User: The target is the RibT protein from Lactobacillaceae.

Target sequence: MLLKYRTDYEKVAMGLLSFVPTLKKIDRLQAELQWYQESDQRQLLLWKDLNQDFSGIVGVEFRPGFVIVELIALTPAVRDTNQTTTILDELADMYPDDKLMGTLATTKVIAKWERAHDGK

Starting binder: SLEGLTPRQKRHVKAVKRAKEEAEENIKTVEDAKVLLKAFKRHKEFFEKAGDEEMAEHADAQVKIVKEALEELEQ

Predicted complex (target, then binder):
């Protein structure tokens, strides 16, 4: 279940963001959080798994007609599962009037997700 | 050296830098590069038709980064 970021989630969000390879340093993590807070067009979303644990984080930016998925990070405990597909399904349901678009970091997983929906 | 750049140009410089870092982390195979190349060519066309020049320029820069990575992988 996707939940919008709130400031009381800061430590959990930093822990999840640290699984993004380019964000391992604390100053990069703090800068990334600030980046999402600087605009109403950017949103962090935390993902609760079936055990009610925060095991994923998604960063998005809104453009007309699109939700740009800038990052998706999962804990090691869920990384080898199909939870990325579940997260993208929930994200698409949350923004049903927009298409998901990837960056260089996320396009491969979004393309795989799109093919799974178009392969019927 | 971001001096003398417009806000749009500064955003583009930052976007290209981030895209190069992401390419190094995420493009490991020829298939990776081919999937990304197809996607960003479509993004460029979409933004051009929509009149969003800034996003079209970002997509074009990503196409160039991916083409360079593909050429290196195919050597």

All structures and binding outcomes here are computed, not measured.

True or false: the binder replacement His43→Ile weakens predicted binding.

Advisor: True, it is predicted to bind less tightly. His43, in the binder's second helix, rests against target Met101, while isoleucine only grazes target Met101 and Thr107, suggesting a poorer fit. The starting binder remains the parent, the best design so far.

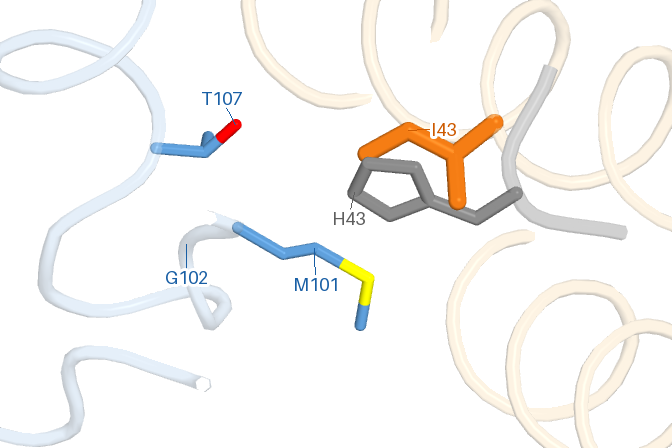
His43→Ile near target Met101, Gly102 and Thr107, with the old side chain gray, the new one orange and target residues blue. These views use one predicted model apiece and draw its polar contacts as dashes; some don't hold up in repeat predictions, and the text doesn't count them.

User: Does Glu22→Asp retain, exceed or fall short of the parent's binding?

Advisor: It is predicted to retain it. Both acids lie against target Leu104 and Ala105 from the first helix, so the shorter one apparently reaches far enough. The parent keeps Glu22.

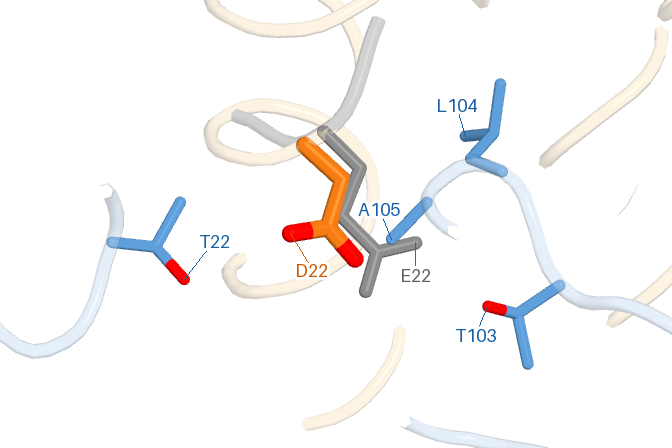
Glu22→Asp beside target Thr103, Leu104 and Ala105.

User: Rate Glu22→Asp/Ile27→Phe/Phe40→Val as positive, negative or null for affinity.

Advisor: Strongly negative, by prediction. No reliable complex emerges, so contacts cannot explain it. Asp22 is tolerated alone, which casts suspicion on enlarging loop residue 27 or shrinking Phe40, which covers target Thr103 and Leu104 in the parent.

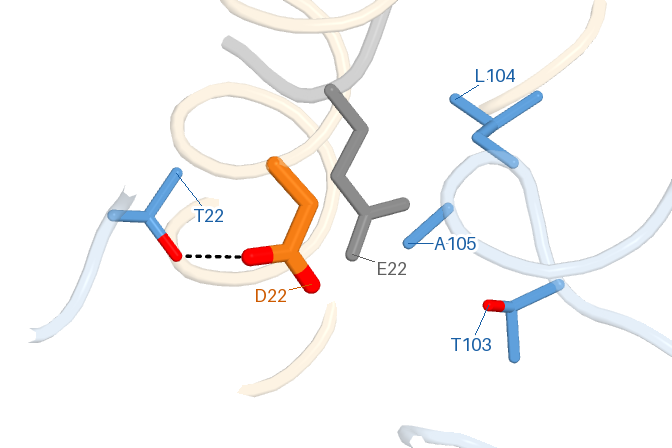
Glu22→Asp with target Thr22, Leu104 and Ala105.

User: True or false: Arg18→Asn/Ile27→Glu/Phe40→Leu binds less tightly than the parent.

Advisor: True, predicted binding is far weaker, and the binder cannot be placed with confidence. Removing Arg18's salt bridge to target Glu32 may contribute, but the replacements are not separated.

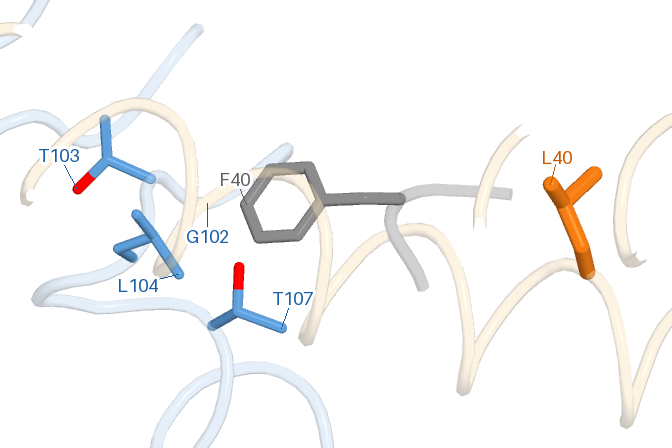
Phe40→Leu, overlaid on the parent's pose, near target Thr103, Leu104 and Thr107.

User: How does Phe40→Met alone compare with the parent?

Advisor: It far exceeds the parent's predicted binding. This second-helix position keeps target Leu104 and gives up target Thr103, while binder Val66 now also meets that leucine. Flexible methionine may let the nonpolar side chains settle together better. This design becomes the parent.

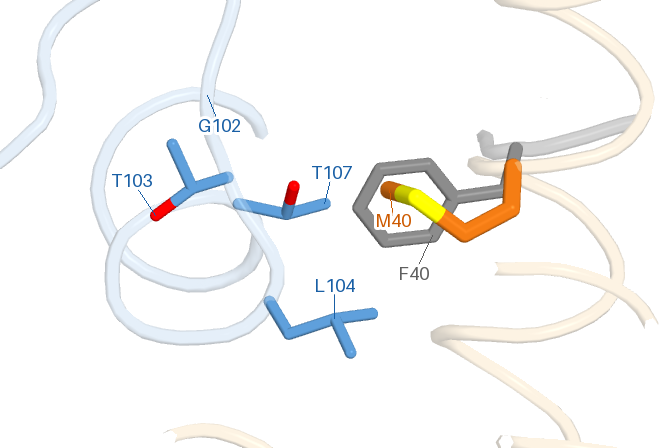
Phe40→Met beside target Thr103, Leu104 and Thr107.

User: Is Asp60→Glu positive, negative or null for affinity?

Advisor: Positive in the prediction, and it is carried forward. Neither acid at this third-helix position touches RibT steadily, so the effect is presumably indirect. Elsewhere, binder His43 gains contact with target Gly102, and binder Phe46 with target Lys99.

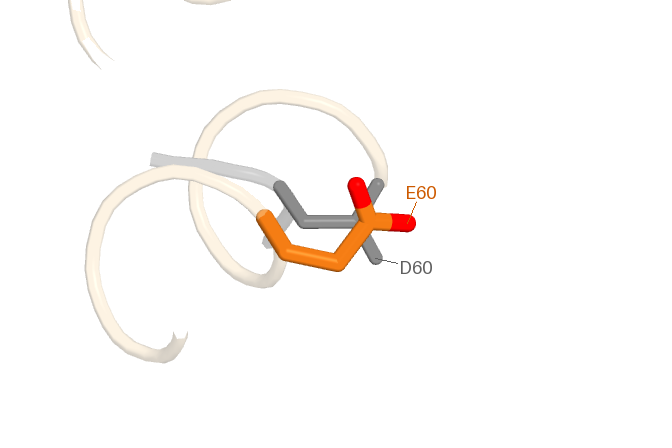
Asp60→Glu, with no target residue close enough to draw.

User: True or false: Arg18→Ser loosens binding.

Advisor: True, and the computed loss is large. From the first helix, Arg18 forms salt bridges with target Glu32 and Glu70 and leans on target Trp35. Serine makes no lasting contact, probably because it lacks both the reach and the charge.

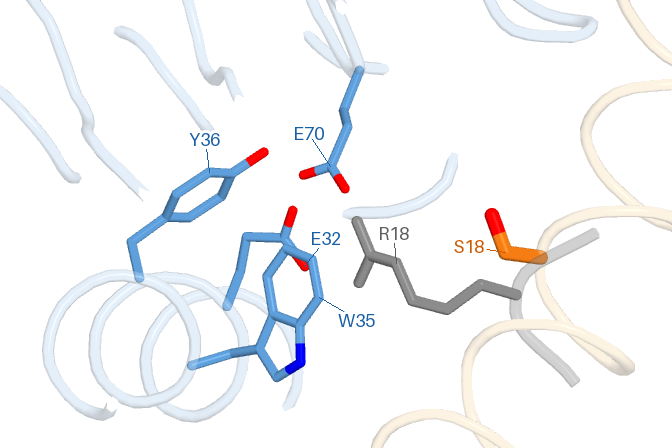
Arg18→Ser near target Glu32, Trp35 and Glu70.

User: Does Glu22→Tyr/Asp52→Trp/Met55→Tyr match, beat or trail the parent?

Advisor: It trails far behind in predicted binding, although each new ring touches RibT. Tyr22 meets target Leu104 and Ala105, Trp52 meets target Arg63, Pro64 and Phe66, and Tyr55 hydrogen-bonds to target Glu61 and Arg63. These gains may not repay losing Glu22's hydrogen bond to target Thr103 and loop residue Asp52's salt bridge to target Arg63.

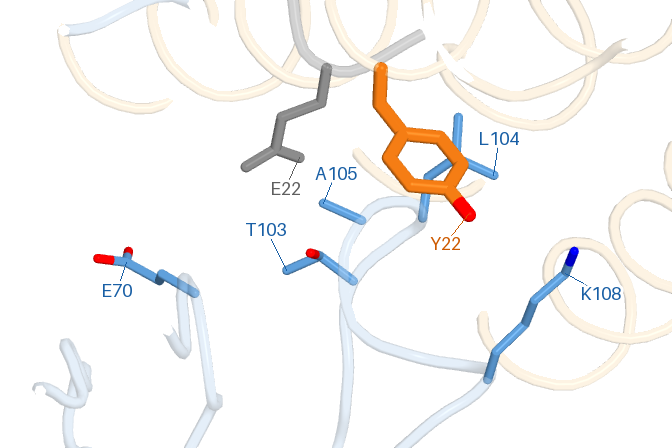
Glu22→Tyr among target Thr103, Leu104 and Ala105.

User: How would you rate Glu22→Pro for affinity?

Advisor: Negative, as modelled. Proline still touches target Ala105 but cannot make glutamate's hydrogen bond to target Thr103. It may also distort the first helix, where binder Glu25 and Asn26 lose contacts.

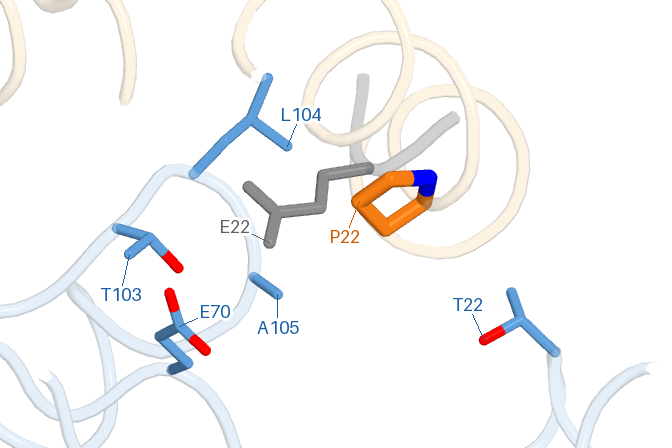
Glu22→Pro near target Thr22, Thr103 and Ala105.

User: True or false: Glu25→Gln/Asp32→Glu/Phe46→Ile weakens binding.

Advisor: False; predicted binding is roughly equal, and the parent stays. Gln25 keeps target Thr22 but loses Pro21, Glu32 gives up the salt bridge to target Lys108, and Ile46 keeps target Phe66 and Met101 but loses Lys99. The lost contacts seem dispensable in this combination.

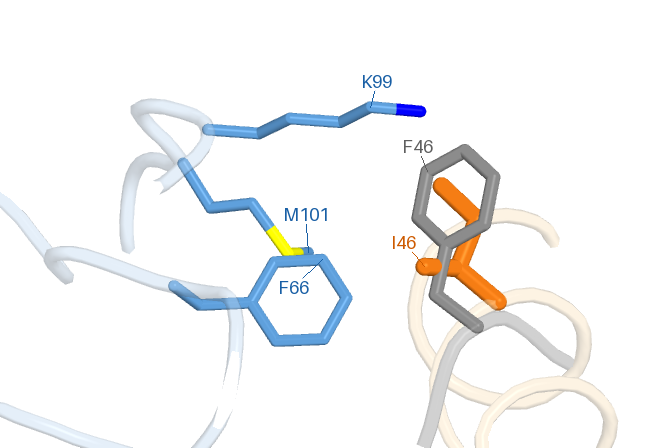
Phe46→Ile beside target Phe66, Lys99 and Met101.

User: Does Leu36→Ile/Phe46→Met/Val66→Tyr retain, exceed or fall short of the parent's binding?

Advisor: It is predicted to fall far short, with no trustworthy bound arrangement to inspect. The parent's Leu36 and Val66 both touch target Leu104, so a bulky tyrosine might crowd that spot, but this is conjecture.

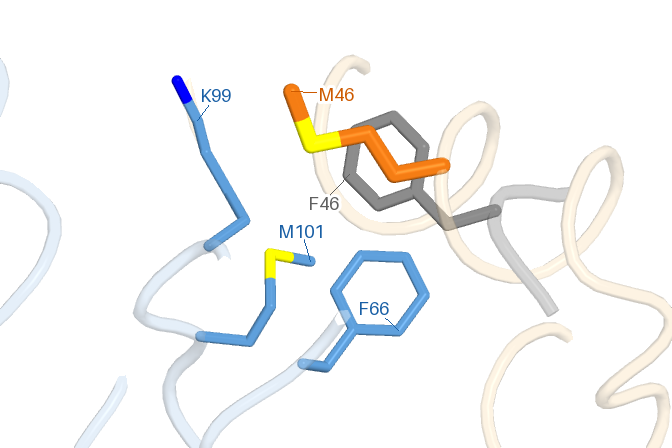
Phe46→Met with target Phe66, Lys99 and Met101.

User: Rate Met55→Gln for affinity.

Advisor: The expected effect is negative. Either side chain lies against target Arg63 from the third helix, so the local contacts explain little. Farther away, binder Arg18 loses its salt bridge to target Glu70, and binder Glu22 its hydrogen bond to target Thr103.

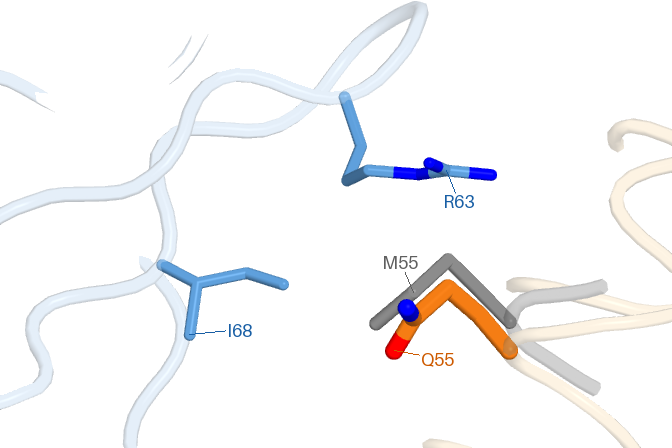
Met55→Gln near target Arg63 and Ile68.

User: True or false: Glu24→Lys/Phe46→Arg/Met55→Phe binds less tightly than the parent.

Advisor: False; it is predicted to bind more tightly. Arg46 keeps target Phe66 and Met101, lets go of target Lys99 and adds a salt bridge to target Glu114. Phe55 extends its packing from target Arg63 to target Glu61 and Ile68, while position 24 still has no stable contact. No replacement can be credited alone, and all three enter the new parent.

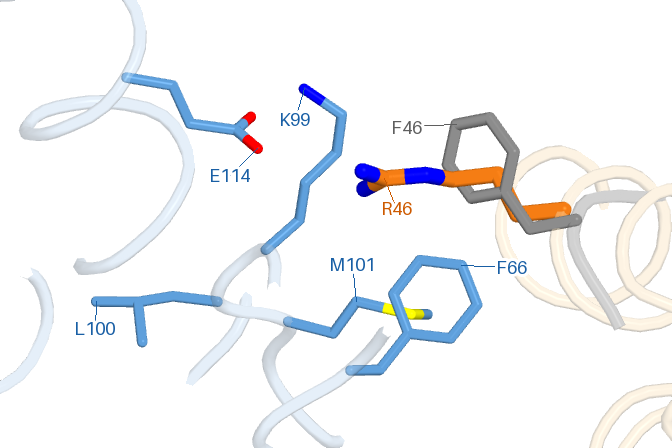
Phe46→Arg among target Phe66, Met101 and Glu114.

User: Where does Leu36→His stand against this parent?

Advisor: It retains the predicted binding. In the second helix, histidine keeps target Leu104 and trades target Lys108 for packing and a hydrogen bond with target Thr107. Binder Glu22 loses its hydrogen bonds, perhaps offsetting that gain. Leu36 stays.

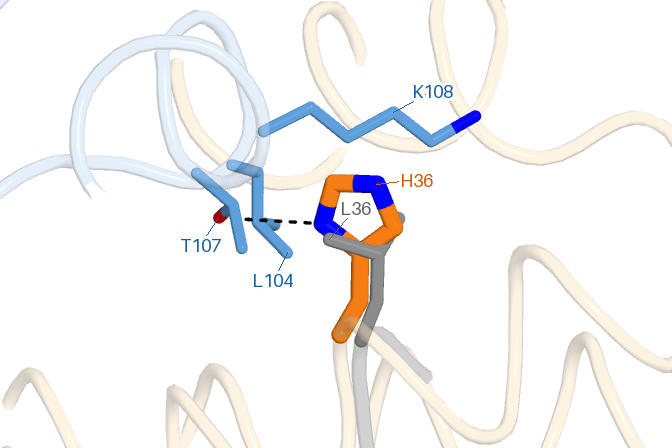
Leu36→His beside target Leu104, Thr107 and Lys108.

User: Is Asp32→Gly/Asp52→Glu/Phe55→Val positive, negative or null?

Advisor: Strongly negative for predicted affinity. Without a dependable complex, the cause is uncertain. The replacements alter the parent's salt-bridge partners for target Lys108 and Arg63, and remove the ring lying against target Ile68.

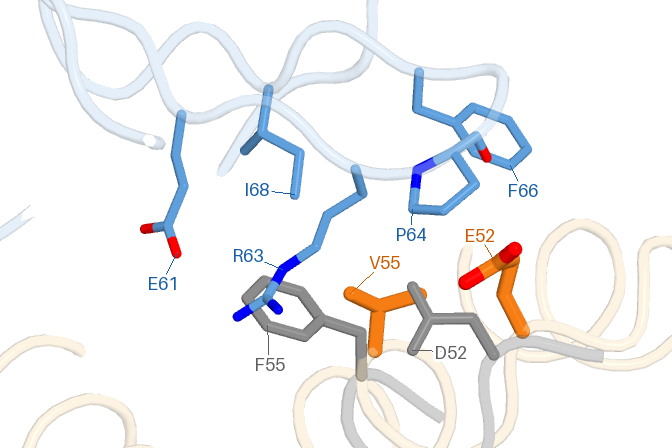
Phe55→Val and Asp52→Glu near target Glu61, Arg63 and Ile68.

User: True or false: Ala19→Tyr/Ala23→Ile/His43→Ala reduces binding.

Advisor: True, according to the prediction. Ile23 gains packing on target Leu104, which Tyr19 only brushes. Ala43 loses target Gly102 and scarcely reaches target Met101, echoing the earlier isoleucine there, though binder Glu22's lost hydrogen bonds may matter too.

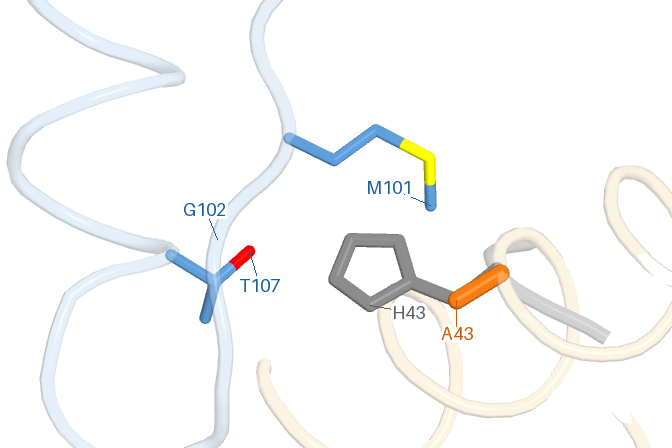
His43→Ala beside target Met101, Gly102 and Thr107.

User: Does Asn26→Asp/Met40→Val/Ala50→Phe match, beat or trail the parent?

Advisor: It trails by a wide margin in computed binding, and the binder shifts position. Phe50 gains target Phe66, but Val40 loses target Leu104, Asp26 loses target Ala105, and binder Arg18 parts from target Glu32. The shift makes individual effects hard to untangle.

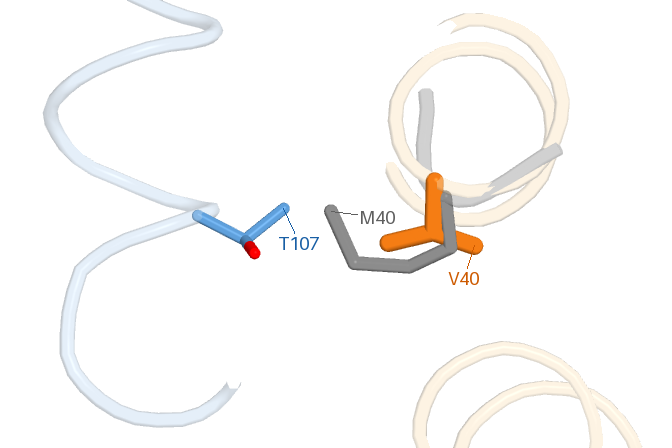
Met40→Val near target Thr107, with the parent overlaid on the new pose.

User: Rate Met40→Trp for affinity.

Advisor: Strongly negative, as modelled. Methionine touches target Leu104 and Thr107, whereas tryptophan touches target Met101, Thr103 and Leu104. Binder Val35 and Leu36 lose their hold on target Lys108, suggesting that the large ring disturbs the neighbouring fit.

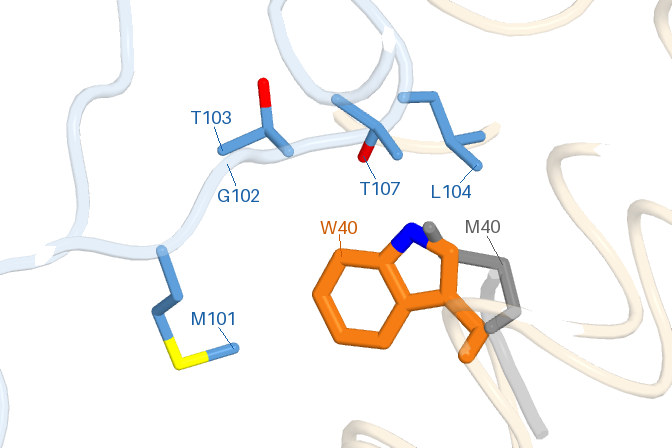
Met40→Trp among target Met101, Thr103, Leu104 and Thr107.

User: True or false: Arg18→Met/Glu21→Trp/Phe55→Gln binds less tightly than the parent.

Advisor: True, predicted binding drops sharply. Met18 loses target Glu32, Glu70 and Trp35. Trp21 exchanges a salt bridge with target Arg28 for contact with target Thr22, and Gln55 loses target Glu61. Given the serine result, removing Arg18 probably contributes.

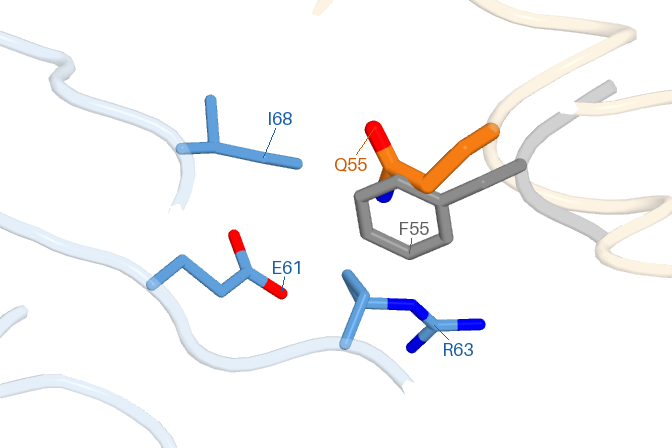
Phe55→Gln beside target Glu61, Arg63 and Ile68.

User: Which design is best overall?

Advisor: The one carrying Glu24→Lys/Phe40→Met/Phe46→Arg/Met55→Phe/Asp60→Glu. Its predicted binding is far better than the starting binder's, and its interface is modelled with confidence.

Final binder: SLEGLTPRQKRHVKAVKRAKEEAKENIKTVEDAKVLLKAMKRHKERFEKAGDEEFAEHAEAQVKIVKEALEELEQ

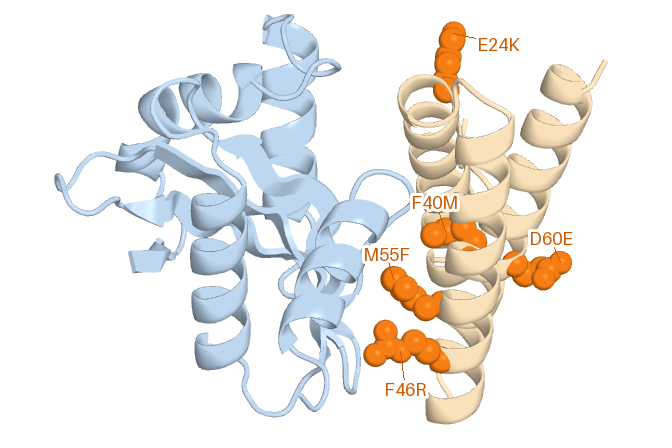
The whole final complex, with RibT pale blue, the binder pale orange and side chains that differ from the start as orange spheres.

User: What does RibT want from a binder?

Advisor: The predictions favor a close-fitting centre flanked by charge pairs. At binder position 40, they prefer flexible methionine against target Leu104 and Thr107 to either phenylalanine or tryptophan. Single replacements also support the long, positive Arg18 facing target Glu32, Glu70 and Trp35, the His43 ring against target Met101, and an acid at position 22 beside target Leu104 and Ala105. Binder position 36 accepts leucine or histidine.

Binder Arg46, reaching across target Phe66 and Met101 to Glu114, and binder Phe55, against target Arg63 and Ile68, are favored as part of a combination. The final model also pairs binder Glu21, Asp32 and Asp52 with target Arg28, Lys108 and Arg63, though none is tested alone.

The predictions disfavor removing the binder's Arg18 or His43, and placing proline at 22, tryptophan at 40 or glutamine at 55. Extra aromatic contacts do not guarantee better predicted binding, especially when salt bridges and hydrogen bonds are lost along the way.